Designing a minibinder against LC3C

The binder covers a stretch of LC3C (microtubule-associated proteins 1A/1B light chain 3C) where an exposed strand edge runs between hydrophobic patches, bordered by arginines and lysines. A structure prediction model supplies every structure and outcome here, and nothing has been measured in an assay.

Target sequence: MLPVTGNREPRAPFKQRKCFATRKREVVAVRSKFPSKLPVILERYPKEKVLPALDRTKFLVPQELTMGQFVTIIRNRMSLSSTQSFYLLVDGSRSLVSMSLTMAEVYTLNQDEDGFLYMTYASQEMFG

Starting binder: GEEEVKEVEQELKDEKFSKSFNKDIMKFYIQLNINAAKKAKKEGDIKGAKRHARIAAEGKKELKEIIKYFEEEIAEIRRRLAKAKARAQ

Predicted starting complex, target first:
């Protein structure tokens, strides 16, 4: 029996740790200071056992960055080999989006009511 | 108490990680546009080359501002941590 990689306890999702009003205020403040950036929350799939924990990470992403470029940045940060699976799911869609879409296109269609774009990463497309 | 200290310590770790990752995003995006500008220039697409160069230059300014934003957030969390540790004494 091997220990789970990344020895951190799973944390409650960002939405459970902060109320809507607080999350909305954070988005308004960030968008005011960086109007050309899109606020993104990236979280590990709760049942994920292989990929390292990034913990909840707030991202300020350029509008023209593509999903494929974003995935590349994340994979590089995690030091993933070309054979390691990495899936990035956009919350609300529950399906993979095209890697050629820009963050602006994804944000427009999938932003939360609080103004954040939520994403979940995992090593398997079928969560379960 | 000690539970508050642990929570704020975790928040500090999260924000430092966010700072580091957001720097990587901006550096990647800046370099991507520098490379795209060079490619466009070689292909005779002068309009595209200027657009990518402008994006890279703006990105460099924004990188400095993003770093400052996270450093200010980290400083505030450190002040909260100091207060939490004092309360736990």
């Amino acid at each position: 029996m091997l220990p789970v990689t990344g020895n951190r306890e799973p944390r409650a999702p960002f939405k459970q740790r902060k109320c809507f009003a607080t999350r909305k205020r954070e988005v308004v403040a960030v968008r005011s200071k960086f109007p050309s950036k899109l606020p993104v929350i990236l979280e590990r799939y709760p049942k994920e056992k292989v990929l390292p924990a990034l913990d909840r990470t707030k991202f300020l992403v350029p509008q023209e960055l593509t999903m494929g470029q974003f995935v590349t940045i994340i994979r590089n940060r995690m030091s993933l080999s070309s054979t390691q699976s990495f899936y990035l799911l956009v919350d609300g869609s529950r399906s993979l989006v095209s890697m050629s879409l820009t963050m602006a296109e994804v944000y427009t269609l999938n932003q939360d009511e609080d103004g954040f774009l939520y994403m979940t990463y995992a090593s398997q497309e079928m969560f379960g | 108490g000690e539970e508050e200290v642990k929570e704020v310590e975790q928040e500090l770790k999260d924000e430092k990680f966010s700072k580091s990752f957001n720097k990587d995003i901006m550096k990647f995006y800046i370099q991507l546009n520098i490379n795209a500008a060079k490619k466009a220039k070689k292909e005779g697409d002068i309009k595209g080359a200027k657009r990518h160069a402008r994006i890279a230059a703006e990105g460099k300014k924004e990188l400095k501002e993003i770093i400052k934003y996270f450093e200010e957030e980290i400083a505030e969390i450190r002040r909260r941590l100091a207060k939490a540790k004092a309360r736990a004494q």

The binder's first helix lies along target strand T57 to L60 and reaches the target helix bearing I73 and R77. Its second helix covers target F34. Each variant makes swaps in the current lead, the best binder so far, and is compared with it.

What happens with E15->Q, N22->V and Y29->R in the first helix?

Prediction: The variant scores far below the starting design. Q15 gives up the salt bridge to target K58, and V22 cannot make asparagine's hydrogen bonds to the backbone of target K58 and L60. R29 adds a salt bridge to target E64, but the losses along the strand plausibly outweigh it.

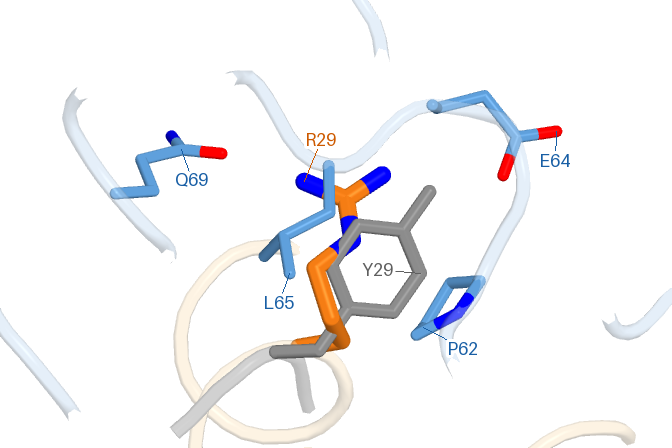
Y29->R near target P62, E64 and L65, with the old side chain gray, the new one orange and target residues blue. Throughout, dashed lines are the polar contacts of just the one model drawn; only those that persist from model to model count as bonds in the text.

How does E2->Q, at the start of the first helix, fare?

Prediction: It scores about level with the starting design, which remains the current lead. Neither side chain keeps in contact with the target.

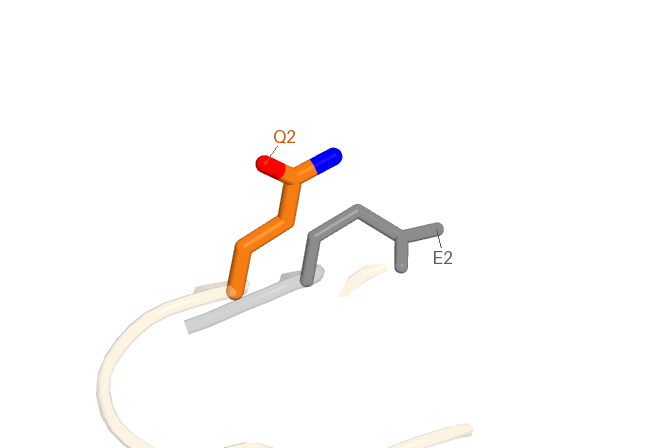
E2->Q, with no target residue near enough to draw.

What follows from combining F28->M, Y29->F and Y69->A?

Prediction: The combination is computed to be unfavorable. M28 keeps target I73 but loses L65, Q69 and T72, while F29 preserves tyrosine's packing. On the second helix, A69 retains target F34 but no longer reaches V30 or K33. Reduced hydrophobic coverage is a likely cause, though no swap is isolated.

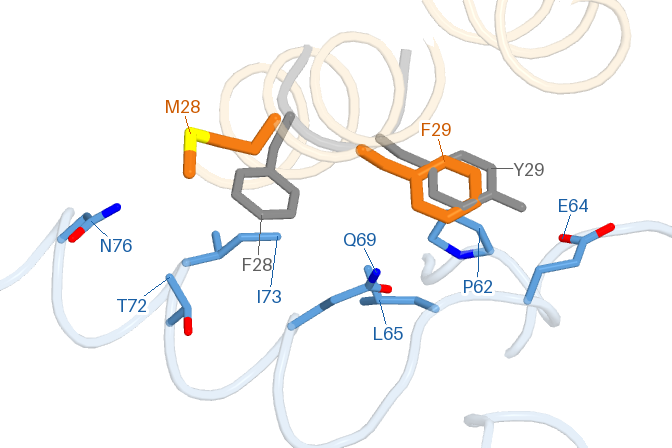
Y29->F and F28->M near target P62, L65, Q69 and I73.

What does shortening a first-helix acid with E11->D do?

Prediction: The variant is more likely to bind, by the model, and becomes the current lead. E11 has no stable partner, whereas D11 forms salt bridges with target R11, R17 and K18. The shorter side chain seems to place its charge better within this basic cluster.

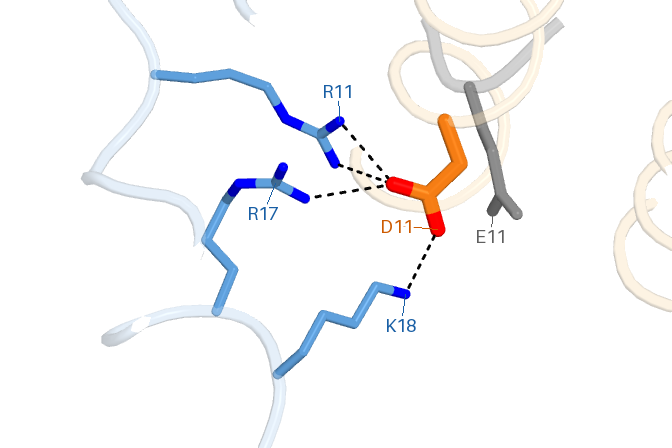
E11->D beside target R11, R17 and K18.

How does L32->Q, farther along that helix, compare?

Prediction: It scores below the current lead. Both residues only graze target Q69, and binder D14 loses its packing against target R56. The contacts at the swap itself do not explain the drop.

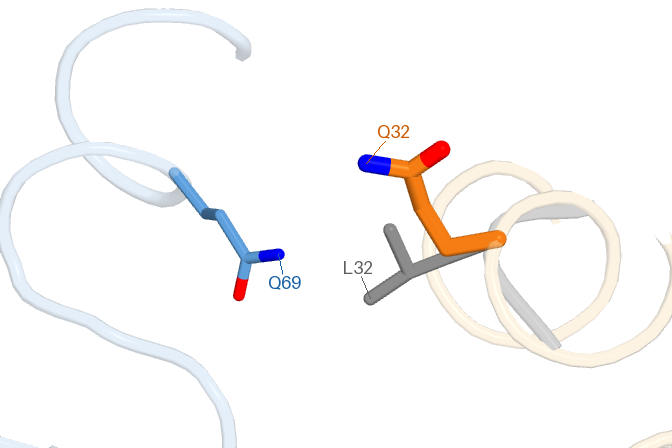
L32->Q beside target Q69.

What comes of exchanging basic residues with K13->R?

Prediction: The swap is computed to be neutral and is not kept. K13 on the first helix has no lasting target contact. R13 approaches the like charge of target R8, perhaps offsetting a new hydrogen bond from binder Q10 to target R11.

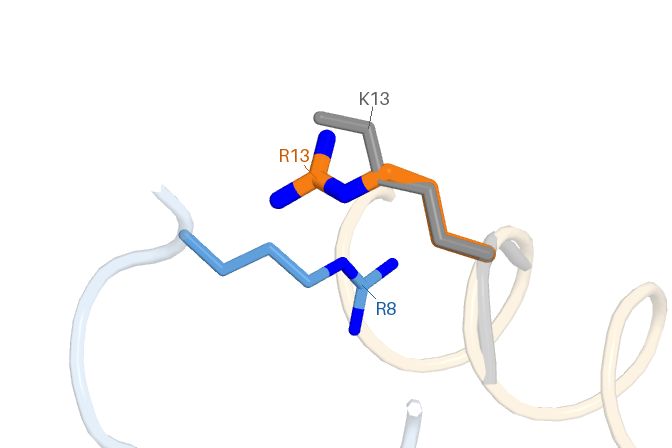
K13->R beside target R8.

What is the effect of S18->L, facing the target strand?

Prediction: By the model, this variant is far less likely to bind. Serine hydrogen-bonds to the backbone of target K58, while leucine only rests against target R56 and K58. Binder Q10 and F21 also lose packing with target R11 and T57, respectively. Leucine probably leaves a backbone group unsatisfied and nudges the helix out of place.

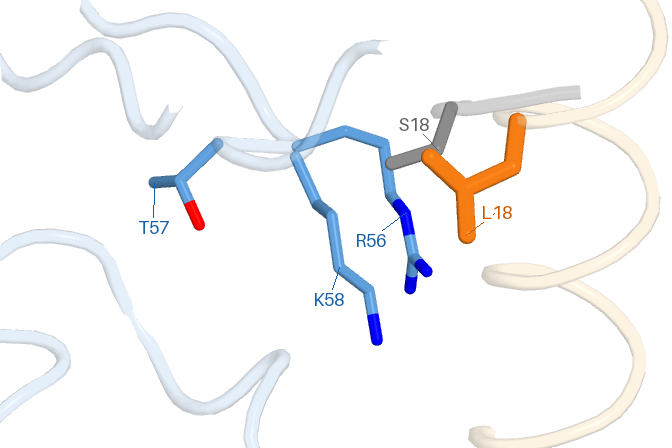
S18->L against target R56, T57 and K58.

How does a larger ring, F28->W, fare?

Prediction: It scores below the current lead. Tryptophan meets the same target residues, L65, Q69 and I73, while neighboring binder Y29 trades a hydrogen bond to target E64 for packing against L65. The extra bulk may disturb the local fit.

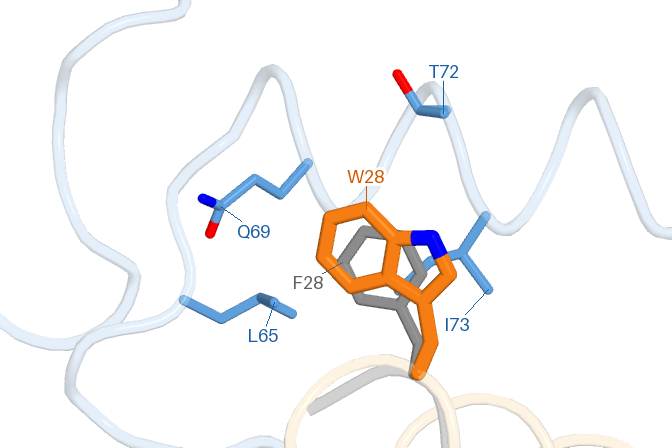
F28->W among target L65, Q69, T72 and I73.

What happens with E62->D on the second helix?

Prediction: The computed outcome is about unchanged, so E62 stays. Aspartate loses the hydrogen bond to target S36 but keeps the salt bridge to K37, suggesting that the charge pair matters more.

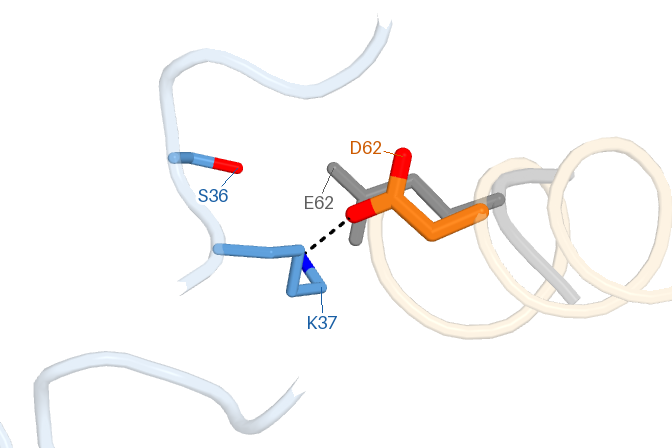
E62->D beside target S36 and K37.

What about E62->F at the same position?

Prediction: This swap is computed to be unfavorable. The ring lies against target F34 and K37 but forfeits both the hydrogen bond and the salt bridge. Taken with the aspartate result, this suggests that target K37 is best met by an acid.

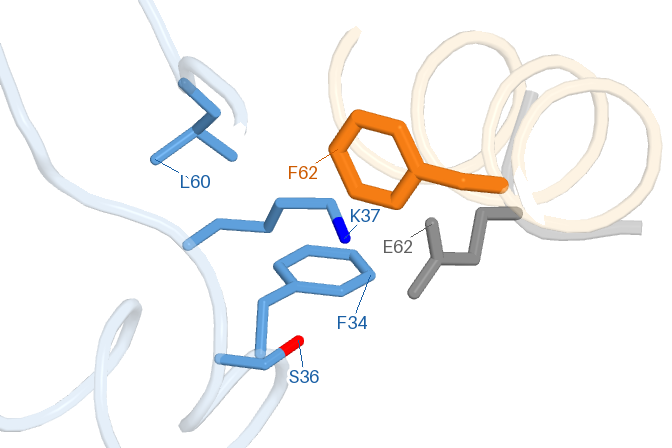
E62->F near target F34, S36, K37 and L60.

What does F17->M do in the middle of the first helix?

Prediction: It scores above the current lead and is carried forward. Both side chains touch target L54, so the contacts leave the gain unexplained. Flexible methionine may simply fit this spot more easily than a rigid ring.

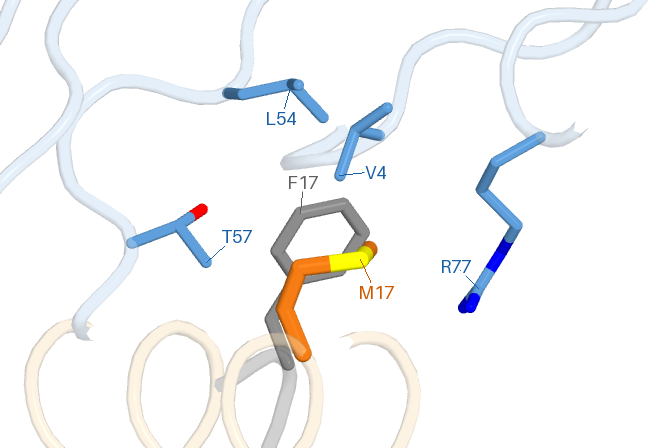
F17->M near target V4, L54, T57 and R77.

How do Q10->K, S18->E and I66->L fare together?

Prediction: The model makes this variant less likely to bind. K10 and L66 keep their packing with target R11 and F34, respectively, and E18 still hydrogen-bonds to the target K58 backbone. However, binder E15 loses its salt bridge to K58, and backbone hydrogen bonds from binder E7 and S20 to target R11 and R77 disappear. A longer residue at 18 or a positive charge at 10 could be responsible.

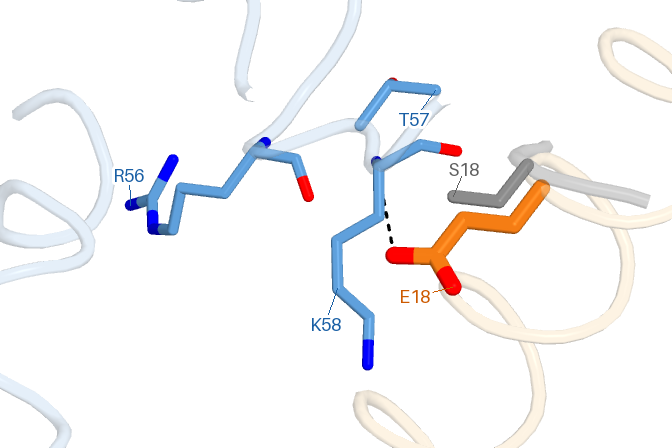
S18->E against target R56, T57 and K58.

What results from K13->R, D14->E and I25->V?

Prediction: The set is computed to be favorable and becomes the current lead. E14 keeps the salt bridges to target R11 and R56, packs against both and also pairs with R17. V25 holds target F59 and I73 but gives up P62 and F70, and R13 again sits near target R8. Since K13->R was neutral alone, glutamate's reach is a plausible explanation, but its effect cannot be separated from valine's.

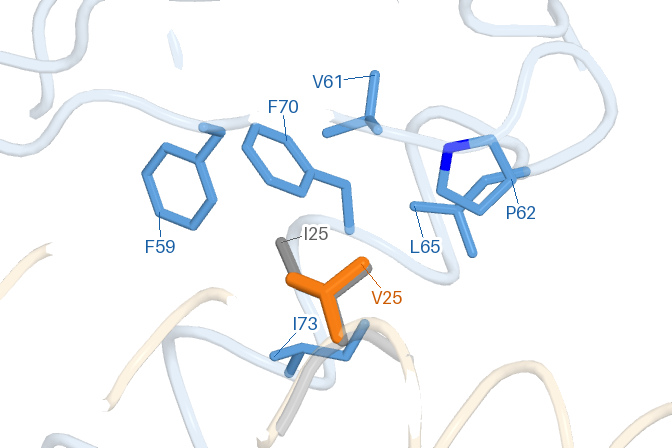
I25->V among target F59, P62, F70 and I73.

How do G1->S, R13->K and F21->K compare?

Prediction: Together they score below the current lead. S1, at the binder's tip, makes no stable contact, and K13 gains a salt bridge to target D55. K21 loses target I74 and brings a positive charge among target L54 and F59, close to R77. That mismatch is the likeliest cost.

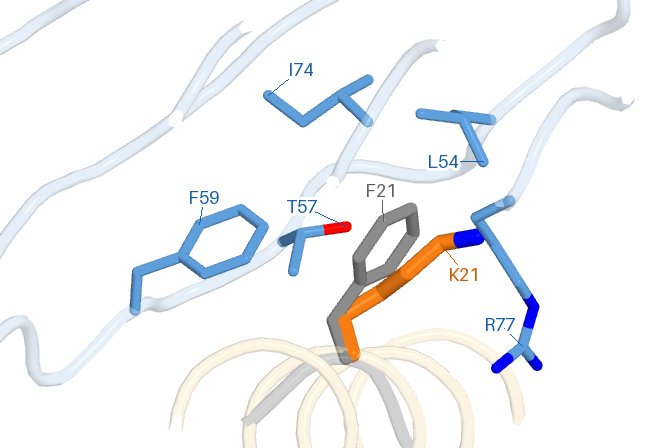
F21->K among target L54, F59, I74 and R77.

What happens with F21->A, K27->D and I77->T?

Prediction: The variant is about as likely to bind, by the model, and is not adopted. A21 keeps target F59 and R77 but loses L54, T57 and I74, while binder positions 27 and 77 have no regular target partner before or after. New contacts from binder S20 and D24 to target R77 may compensate for the missing ring.

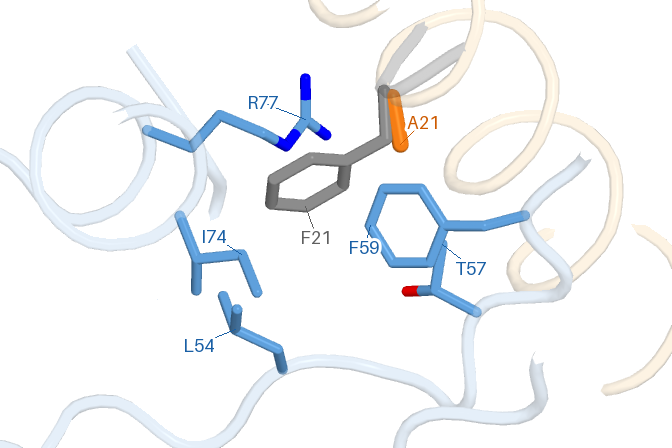
F21->A among target L54, F59, I74 and R77.

What follows from E14->D, F21->Y and F28->W?

Prediction: These swaps are computed to be unfavorable. D14 keeps its salt bridge to target R11, loses those to R17 and R56, and sits near the like charge of target D55. Y21 loses target I74, and W28 keeps the same partners. Tryptophan already scored lower alone, so the others' share is uncertain.

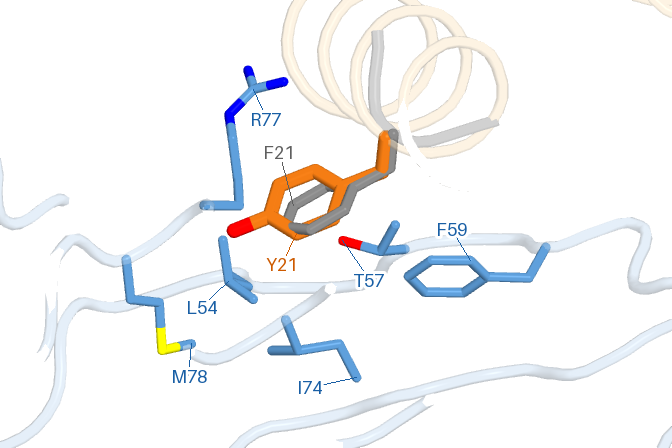
F21->Y among target L54, F59, I74, R77 and M78.

What does E65->M do on the second helix?

Prediction: It scores on a par with the current lead and is left out. Either side chain leans on target F34, so the charge appears dispensable here.

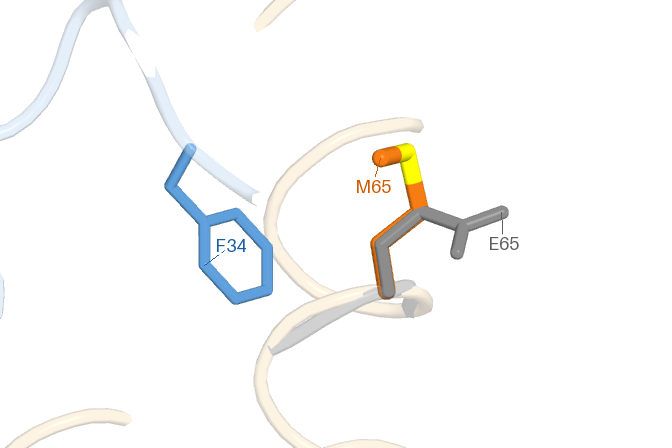
E65->M beside target F34.

How does E7->I, early in the first helix, fare?

Prediction: The change is computed to be neutral, and E7 stays. Isoleucine loses the salt bridge to target R11 but keeps the backbone hydrogen bond, which needs no particular side chain. Binder E15 switches its salt bridge from target K58 to R56.

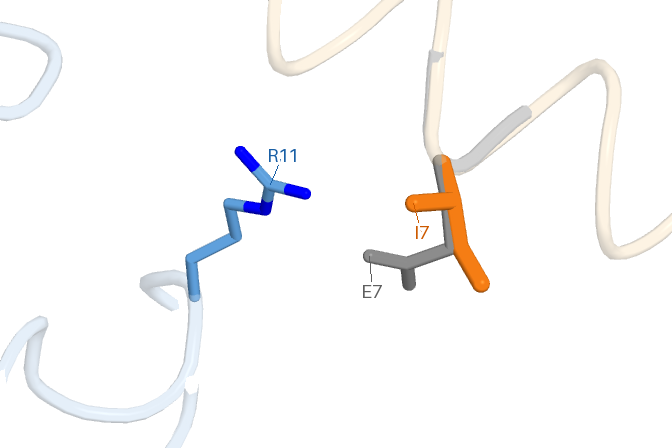
E7->I beside target R11.

The best design overall carries E11->D, K13->R, D14->E, F17->M and I25->V. It scores far above the start, and its interface is predicted with confidence.

Final binder: GEEEVKEVEQDLREEKMSKSFNKDVMKFYIQLNINAAKKAKKEGDIKGAKRHARIAAEGKKELKEIIKYFEEEIAEIRRRLAKAKARAQ

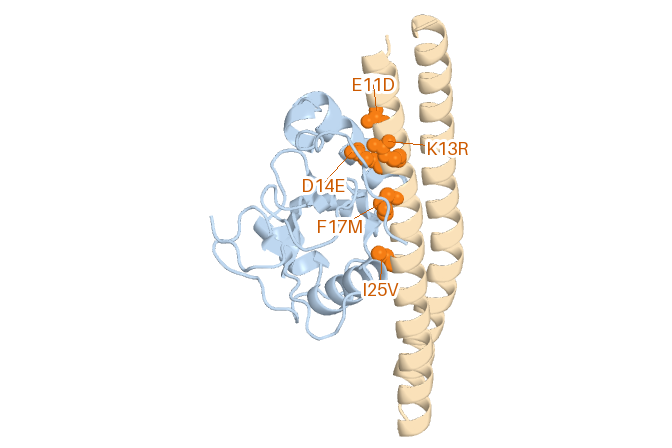
The final complex, with the target pale blue, the binder pale orange and side chains that differ from the start as orange spheres.

The predictions favor a binder that meets the target's basic rim with acids of suitable length: aspartate at 11 and probably glutamate at 14, facing the patch around target R11, R17 and R56. Either acid at binder position 62 suits target K37, while binder E15 and D24 pair with target K58 and R77. Along the strand, the favored design keeps small polar side chains, S18 and N22, hydrogen-bonded to the target backbone.

Hydrophobic residues carry the rest of the modelled interface. Binder F21 and V25 cover target F59, F28 covers target L65 and I73, and I66 and Y69 cover target F34. Methionine is preferred to phenylalanine at 17, and leucine to glutamine at 32. The predictions argue against leucine at 18, tryptophan at 28 and phenylalanine at 62. Less certainly, they also disfavor valine at 22 and a positive charge at 21, where alanine appears tolerated.